Mutating a nanobody against a DUF2190 family protein

Target, a DUF2190 family protein: MAKNYIQDGNTVRLTAAKAIVSGDVLVSGDLIAIAVTDAAKNDAVVGLTTGVFNVKAKQADDIKQGAVLYWSETEGATLTAGGNKRLGIAWRDSGTSSDEVDVKINV

Starting nanobody, numbered sequentially along the chain: QVQLQESGGGLVQAGGSLRLSCTTSGFTDDYFSDSWFRQAPGEEREFVGAIYPKFGITDYADSVKGRFTISRDNAKNTFYLQMNSLKTEDTAVYYCAKREFGIGAAKKKRYDYWGQGTQVTVSS

Here is the predicted structure of the unmutated complex.
């Protein structure tokens, strides 16, 4: 390990842009994290940068394991890239009419 | 049936130390934080600090960082707030709480459980 090592990078401290509850998806630029802590607007929040998480999803007929997912603030995880940030990879099929998905983030 | 009870409050001089205890029962998993909040007269209840045991994360309000430490004794189902370098502005009723975390999209209701509070008074 070189002397420029800082940390493992499995957690990140961010400033909450709005009130945050544990489990919320956090976006800072292209960085995705899942909130562990609660935070009021402008307070620090601690998030996880790795792992598989259950998150809100755009109700889609057929998100399949291995699909690339993007994060929409209004719709949640979606197959649609558009202007949405890359969220990660679907960890299993979501099933038809599901409004949630399991995603491995930042991969 | 879940229960939480604070103990250890009292009167202490500024600069002194005090340790609060929260004895719990009925919790069977690590998806509840061990949290402390406080409320001064005429103020809203404010966050003091928490441990998130599933992830080994601690979080403290800026006003108490470096002075307060939360710890756990799982064998006794008890967690603690060690308060050092106390200031008069730390005077409040202190509440312990077990607050659910890691709430996924499928879970629509968050469960939080609170103690009754213990008074801490810091004299100058």
């Amino acid at each position: 390990m070189a002397k420029n090592y800082i940390q493992d990078g499995n957690t990140v401290r961010l400033t909450a842009a709005k009130a945050i509850v544990s489990g919320d998806v956090l976006v800072s630029g292209d960085l995705i994290a899942i909130a562990v802590t609660d935070a009021a607007k402008n307070d620090a929040v601690v998030g996880l940068t790795t792992g598989v998480f259950n998150v809100k999803a755009k109700q889609a007929d057929d998100i399949k394991q291995g699909a690339v997912l993007y994060w929409s603030e209004t719709e949640g995880a979606t197959l649609t890239a558009g202007g949405n940030k890359r969220l990660g990879i679907a960890w299993r099929d979501s099933g038809t009419s599901s409004d949630e998905v399991d995603v491995k983030i930042n991969v | 049936q879940v229960q939480l009870q604070e103990s250890g409050g009292g009167l202490v001089q500024a600069g002194g130390s005090l340790r609060l205890s929260c004895t719990t029962s009925g919790f069977t998993d690590d998806y509840f934080s061990d949290s402390w909040f406080r409320q001064a007269p005429g103020e809203e209840r404010e966050f003091v600090g928490a441990i998130y045991p599933k992830f080994g994360i601690t979080d403290y309000a800026d006003s108490v960082k470096g002075r307060f430490t939360i710890s756990r004794d799982n064998a006794k189902n008890t967690f603690y707030l060690q308060m050092n370098s106390l200031k008069t502005e730390d005077t409040a009723v202190y509440y312990c709480a077990k607050r659910e975390f890691g709430i996924g999209a499928a879970k629509k209701k968050r469960y939080d459980y609170w103690g009754q509070g213990t008074q801490v008074t810091v004299s100058s």

Every structure and binding outcome described here is a computational prediction, and none is a measurement.

Design 1. The starting nanobody is the first parent. In its CDR3, Ile103 grazes target Ser22 and Gly23, and Ala106 makes a backbone hydrogen bond to target Asn54. Is p.Ile103Leu + p.Ala106Arg predicted to improve, impair or maintain binding? Result: It likely impairs binding severely, so the parent stays. The variant cannot be placed reliably on the target, and neither mutation can be blamed alone.

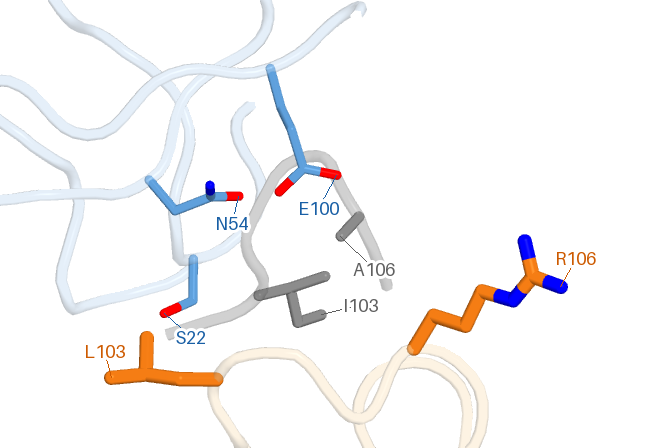
Mutations p.Ile103Leu + p.Ala106Arg overlaid on the parent's pose, with old side chains gray, new ones orange, and target Ser22, Asn54 and Glu100 blue. Only one of the repeated predictions is pictured each time, with dashes for its possible hydrogen bonds; the text goes by what most predictions agree on, which may be fewer bonds.

Design 2. Phe55 in CDR2 rests against target Val36 and Leu48. Does p.Phe55Leu undermine the parent's predicted binding? Result: Yes, badly, and the mutation is dropped. No dependable binding mode emerges. Leucine is also hydrophobic, but may be too small to cover this nonpolar patch as the ring does.

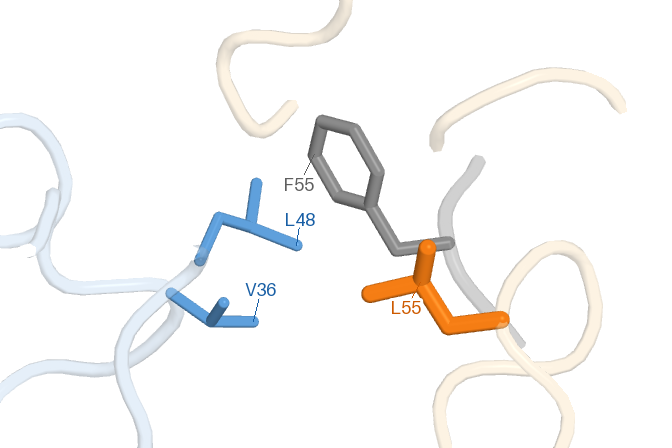
Mutation p.Phe55Leu beside target Val36 and Leu48.

Design 3. Tyr31 in CDR1 has no consistent target contact, while the backbone of binder Ala106 bonds to target Asn54. Relative to the parent, is p.Tyr31Phe + p.Ala106Arg expected to bind more tightly or more loosely? Result: More loosely, so the parent stays. The modelled complex is uncertain. Arg106 appears in two losing designs, which casts suspicion on it without isolating its effect.

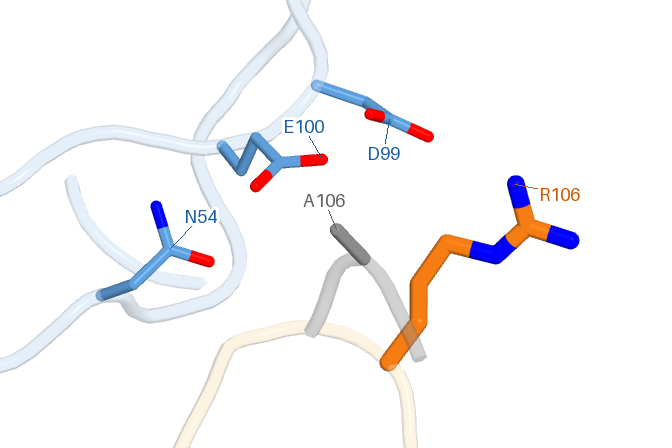
Mutation p.Ala106Arg with target Asn54, Asp99 and Glu100.

Design 4. Binder Ile103 lightly brushes target Ser22 and Gly23. What effect does p.Ile103Pro have on computed affinity? Result: It falls sharply, and the mutation is discarded. The binder's position is unresolved. Proline restricts the backbone and lacks an amide hydrogen, so it may distort CDR3 or deny it a hydrogen bond.

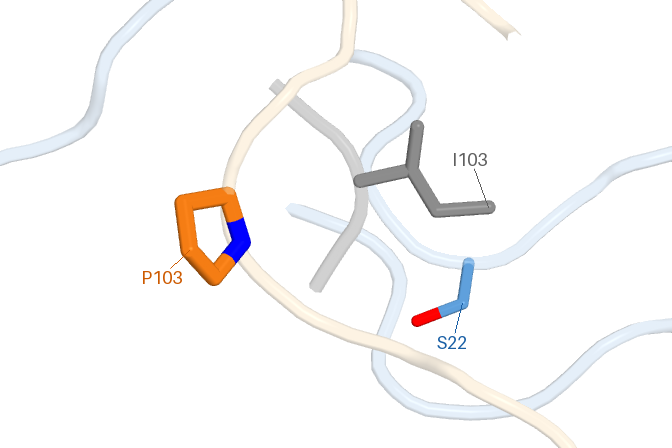
Mutation p.Ile103Pro overlaid on the parent's pose near target Ser22.

Design 5. Asp59 in CDR2 lies against target Thr37, and Gly104 in CDR3 just reaches target Asn54. Should p.Asp59Arg + p.Gly104Asp improve, impair or maintain predicted binding? Result: It likely impairs binding greatly, and neither mutation is kept. With no trustworthy complex, the cause is open: either the charge reversal at 59 or the loss of glycine's flexibility at 104 could contribute.

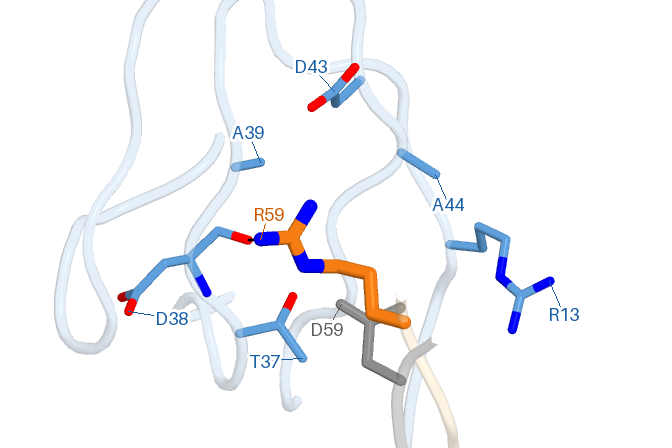
Mutation p.Asp59Arg with target residues including Arg13, Thr37 and Asp38.

Design 6. Ile57 in CDR2 contacts target Val36 and Val46. Ala105 in CDR3 touches target Val55 and bonds through its backbone to target Asn54. Does p.Ile57Leu + p.Ala105Ser undermine the parent's modelled binding? Result: Yes, severely, so the parent stays. No clear placement is found. Leucine branches differently and serine adds polarity, so either might fit these valines poorly.

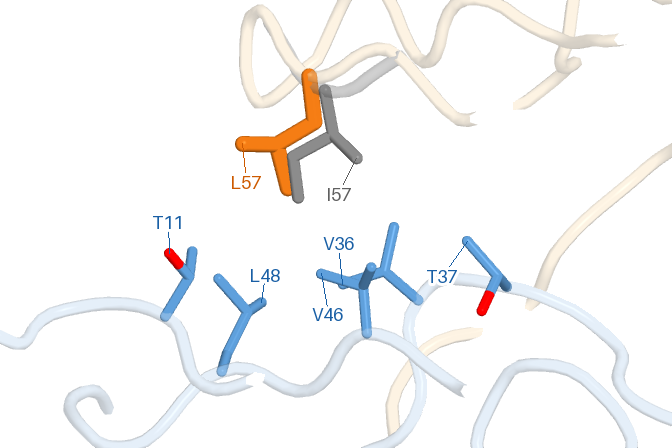
Mutation p.Ile57Leu among target Thr11, Val36, Thr37, Val46 and Leu48.

Design 7. Gly102 in CDR3 makes a backbone hydrogen bond to target Ser22. Is the p.Gly102Leu variant predicted to be a tighter or a looser binder than the parent? Result: Much tighter, and it becomes the new parent. Leu102 keeps the hydrogen bond and adds contacts with target Val36 and Leu48. The gain probably comes from burying hydrophobic surface that glycine, with no side chain, cannot reach.

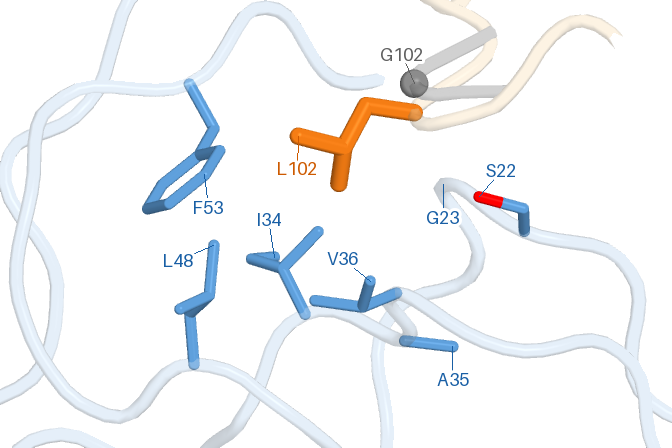
Mutation p.Gly102Leu with target residues including Ser22, Val36 and Leu48.

Design 8. Binder Gly104 makes only glancing contact with target Asn54. How does p.Gly104Met affect predicted affinity? Result: Affinity decreases, and glycine stays. Met104 now lies against target Asn54, so the added contact does not explain the loss. The loop may need a backbone shape that glycine adopts more easily.

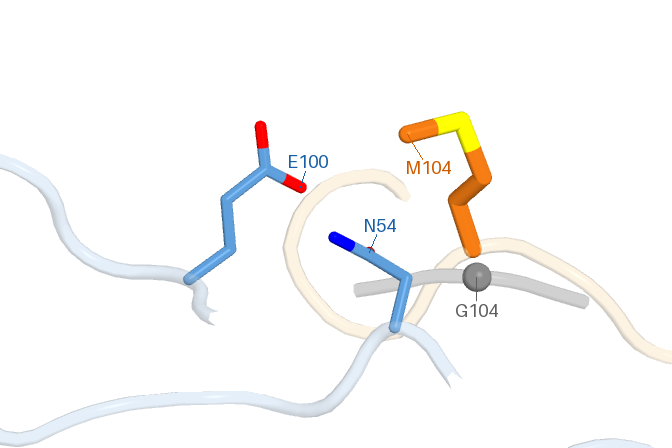
Mutation p.Gly104Met near target Asn54 and Glu100.

Design 9. Binder Leu102 covers target Val36 and Leu48, with its backbone bonded to target Ser22. Is p.Leu102His expected to improve, impair or maintain binding? Result: It likely impairs binding heavily, so leucine stays. The complex can no longer be modelled with confidence. A flat, polar imidazole is plausibly a poor match for a patch that suits an aliphatic side chain.

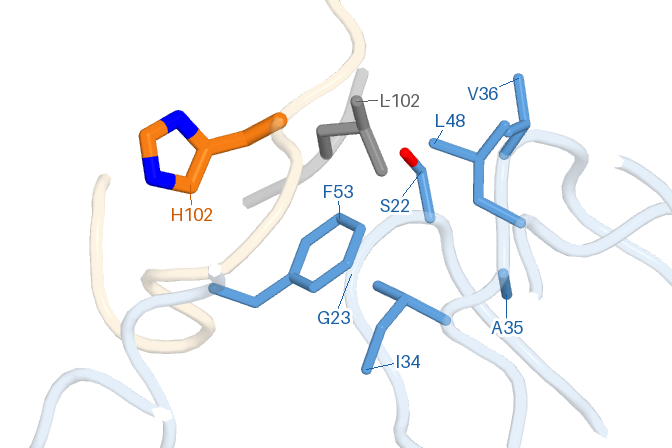
Mutation p.Leu102His with target residues including Ser22, Val36 and Leu48.

Design 10. Tyr52 in CDR2 sits against target Val36 and Thr37. Does p.Tyr52Leu undermine the parent's predicted hold on the target? Result: Yes, by a wide margin, and tyrosine is retained. The variant has no reliable docking position. Leucine probably cannot replace the broad surface that the aromatic ring lays across these two residues.

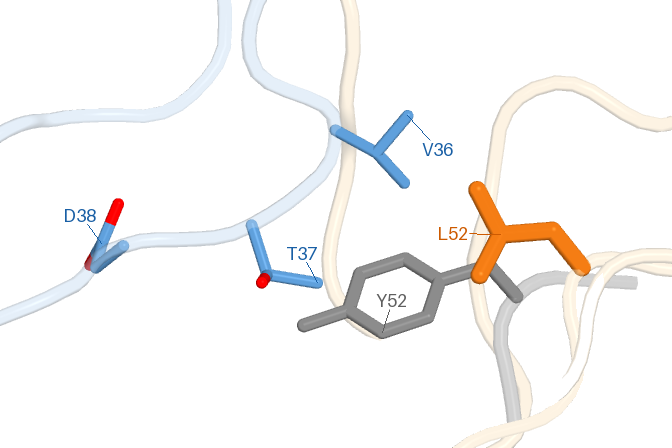
Mutation p.Tyr52Leu beside target Val36, Thr37 and Asp38.

Design 11. In this parent, Ile57 touches target Thr11, Val36 and Val46. Binder Ala105 meets target Val55 and Lys56 and has a backbone bond to target Asn54. Is p.Ile57Tyr + p.Ala105Val modelled as a tighter or a looser binder? Result: Far looser, and both mutations are dropped. Its contacts are uncertain. Both side chains grow, so crowding at either site is a reasonable guess.

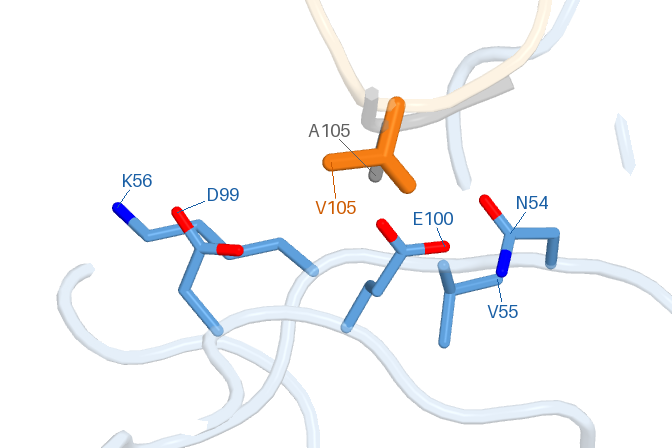
Mutation p.Ala105Val with target residues including Asn54, Val55 and Lys56.

Design 12. Binder Ile57 nestles against target Thr11, Val36 and Val46. What does p.Ile57Thr do to computed affinity? Result: Affinity drops steeply, and the parent stays. No convincing complex forms in the prediction. Threonine keeps isoleucine's beta branch but brings a hydroxyl, which probably sits poorly against the two target valines.

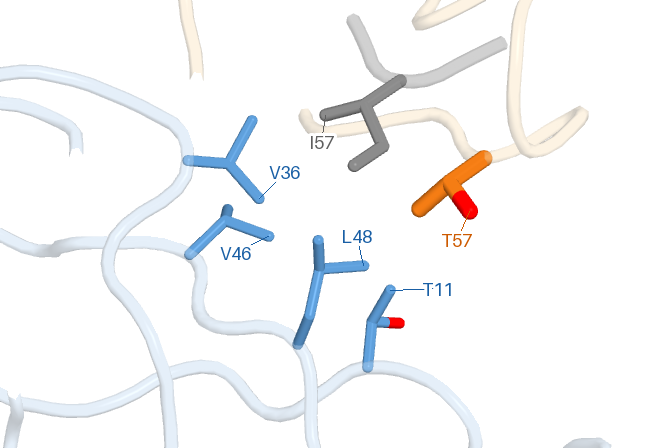
Mutation p.Ile57Thr among target Thr11, Val36, Val46 and Leu48.

Design 13. In the current parent, Ile103 shares a backbone-to-backbone hydrogen bond with target Ser22. Is p.Ile103Gln predicted to improve, impair or maintain binding? Result: It likely impairs binding and is not kept. Gln103 loses that bond and only skims target Ser22 and Gly23. Isoleucine's branched side chain may help by holding the backbone in position to bond.

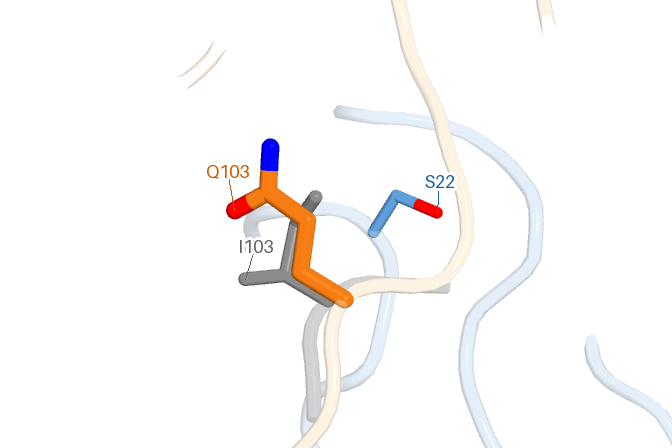
Mutation p.Ile103Gln next to target Ser22.

Design 14. Binder Ile103 bonds to the backbone of target Ser22, and binder Gly104 grazes target Asn54. Does p.Ile103Tyr + p.Gly104Asp undermine the parent's expected binding? Result: Yes, greatly, so the parent stays. The binding mode is unclear. Each position has already fared poorly when changed alone, suggesting that either mutation could disturb the loop's shape.

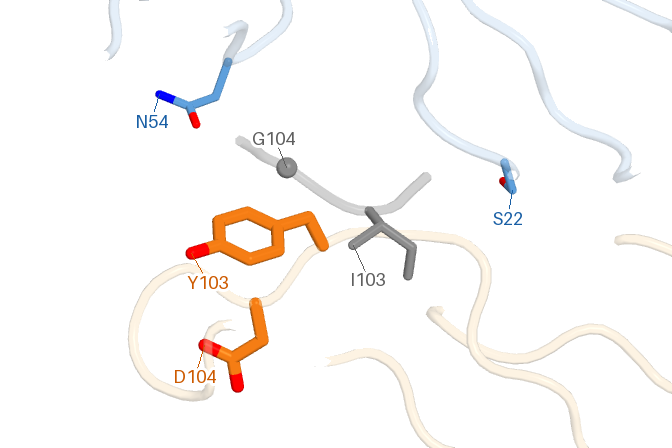
Mutations p.Ile103Tyr + p.Gly104Asp overlaid on the parent's pose near target Ser22 and Asn54.

Design 15. In this parent, Ala106 only brushes target Asn54 and Glu100. Is p.Ala106Lys expected to bind more tightly or more loosely? Result: Neither; predicted affinity roughly matches the parent's, and alanine stays. Lys106 makes a backbone hydrogen bond to target Asn54 and leans on target Glu100. The cost of ordering a long, flexible side chain may offset these contacts.

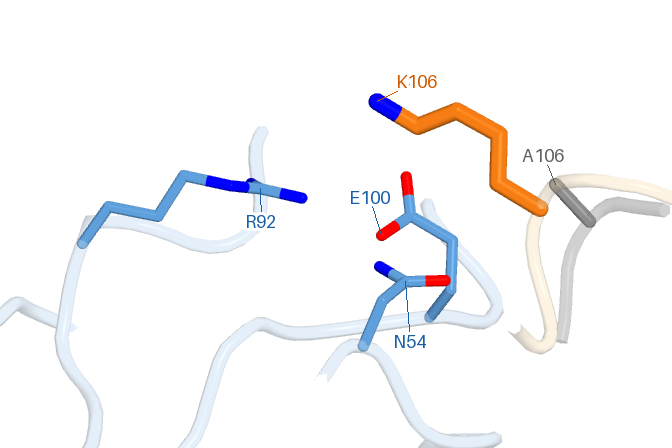
Mutation p.Ala106Lys with target Asn54, Arg92 and Glu100.

Design 16. Binder Tyr31 makes no lasting target contact, while binder Ile57 meets target Thr11, Val36 and Val46. How does p.Tyr31Phe + p.Ile57Val affect predicted affinity? Result: Affinity increases, and both mutations join Leu102 in the new parent. Phe31 still has no consistent contact, and Val57 keeps both target valines but loses Thr11. The contacts do not explain the gain, and neither mutation can be credited alone. Valine is probably compatible because it remains nonpolar and beta-branched.

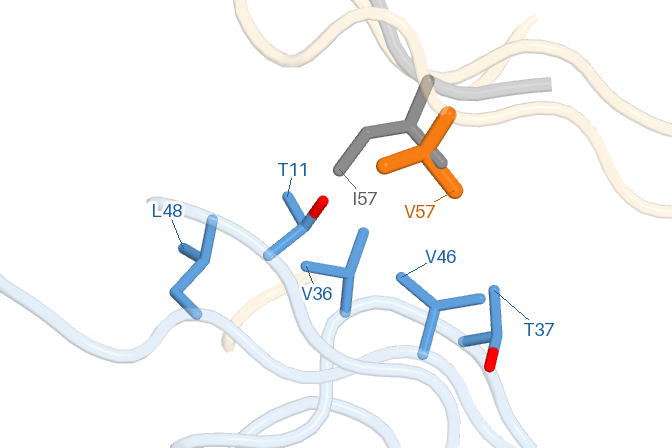
Mutation p.Ile57Val among target Thr11, Val36, Thr37, Val46 and Leu48.

Design 17. Arg99 in CDR3 forms a salt bridge with target Asp38. Binder Leu102 now touches target Leu48 and retains its backbone bond to target Ser22. Should p.Arg99Lys + p.Leu102Phe improve, impair or maintain modelled binding? Result: It likely impairs binding severely, and the parent stays. Lys99 loses the salt bridge despite its positive charge. Phe102 keeps the Ser22 bond but leaves Leu48, resting on target Ser22 and bonding backbone to backbone with target Gly23. Binder Phe101 also loses its contact with target Val36, and binder Ile103 its bond to Ser22. Either mutation may have shifted the loop.

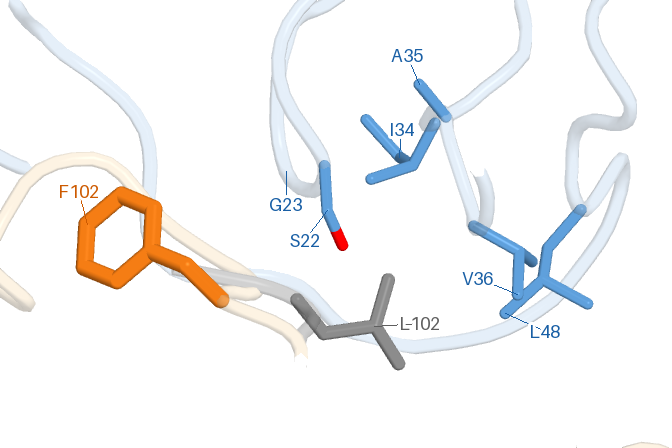
Mutation p.Leu102Phe with target residues including Ser22, Gly23, Val36 and Leu48.

Design 18. Binder Val57 contacts target Val36 and Val46, and Arg110 in CDR3 forms a second salt bridge with target Asp38. Does p.Val57Thr + p.Arg110Gln undermine the parent's predicted binding? Result: Yes, drastically, and neither mutation is kept. The variant cannot be positioned with confidence. Threonine at 57 is already unfavorable alone, and neutral glutamine cannot form a salt bridge, so both may contribute.

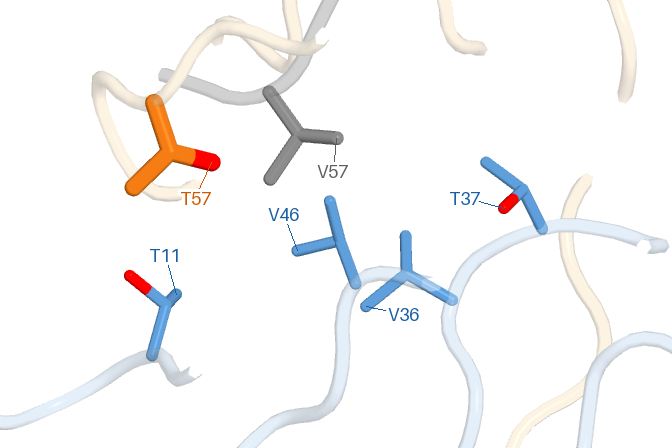
Mutation p.Val57Thr beside target Thr11, Val36, Thr37 and Val46.

Design 19. Binder Tyr52 lies across target Val36 and Thr37, and binder Arg99 pairs with target Asp38. Is p.Tyr52Phe + p.Arg99Glu predicted to be a tighter or a looser binder? Result: Far looser, so the parent stays. Phe52 keeps both contacts and binder Ala105 gains packing against target Asn54, but Glu99 has no stable target partner. The charge reversal near Asp38 is the likelier cause, though it is not tested alone.

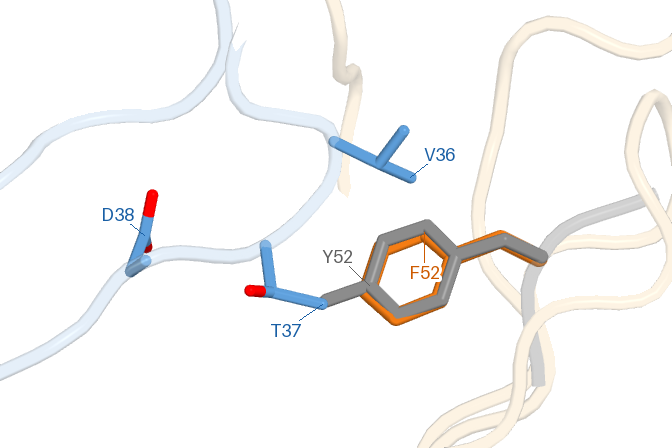
Mutation p.Tyr52Phe beside target Val36, Thr37 and Asp38.

The best design overall is design 16, which carries p.Tyr31Phe + p.Ile57Val + p.Gly102Leu. It is predicted to bind far better than the starting nanobody, and its interface is modelled with confidence.

Final sequence: QVQLQESGGGLVQAGGSLRLSCTTSGFTDDFFSDSWFRQAPGEEREFVGAIYPKFGVTDYADSVKGRFTISRDNAKNTFYLQMNSLKTEDTAVYYCAKREFLIGAAKKKRYDYWGQGTQVTVSS

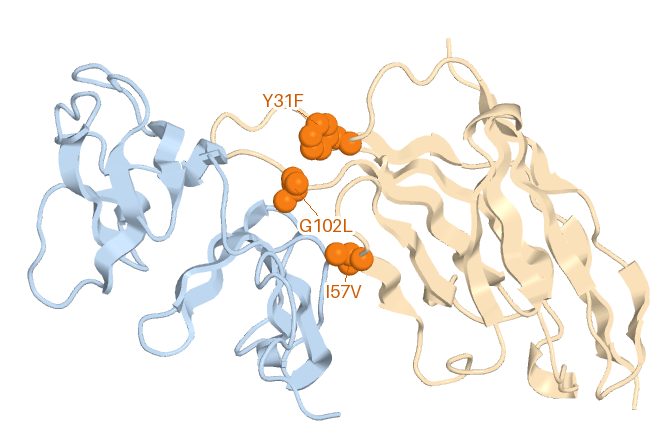
The whole final complex, with the target pale blue, the binder pale orange and side chains that differ from the start as orange spheres.

The predictions favor a binder that covers the target's hydrophobic Val36, Val46 and Leu48 with closely fitting nonpolar side chains. Leucine at binder position 102 gives the one large gain traceable to a single mutation. Position 57 suits valine or isoleucine, and positions 52 and 55 do much better with their aromatic rings than with leucine. Binder Phe101 adds a contact with target Val36.

Around this patch, the favored design keeps Arg99 and Arg110 paired with target Asp38, and Asp59 against target Thr37. Its CDR3 backbone bonds to target Ser22 through positions 102 and 103, and to target Asn54 through 105 and 106. Ile103 and Gly104 appear to support that loop shape, while the small Ala105 fits against target Val55 and Lys56. Position 106 accepts lysine without a predicted benefit.

The predictions argue against polar side chains at binder positions 57 and 102, and against replacing Ile103 or Gly104. Changes to Asp59, Arg99, Ala105 or Arg110 also look risky, as do Phe102 and Arg106, although that evidence comes only from paired mutations. An added contact is not enough in itself: the models favor extra hydrophobic coverage that leaves the backbone bonds and salt bridges intact.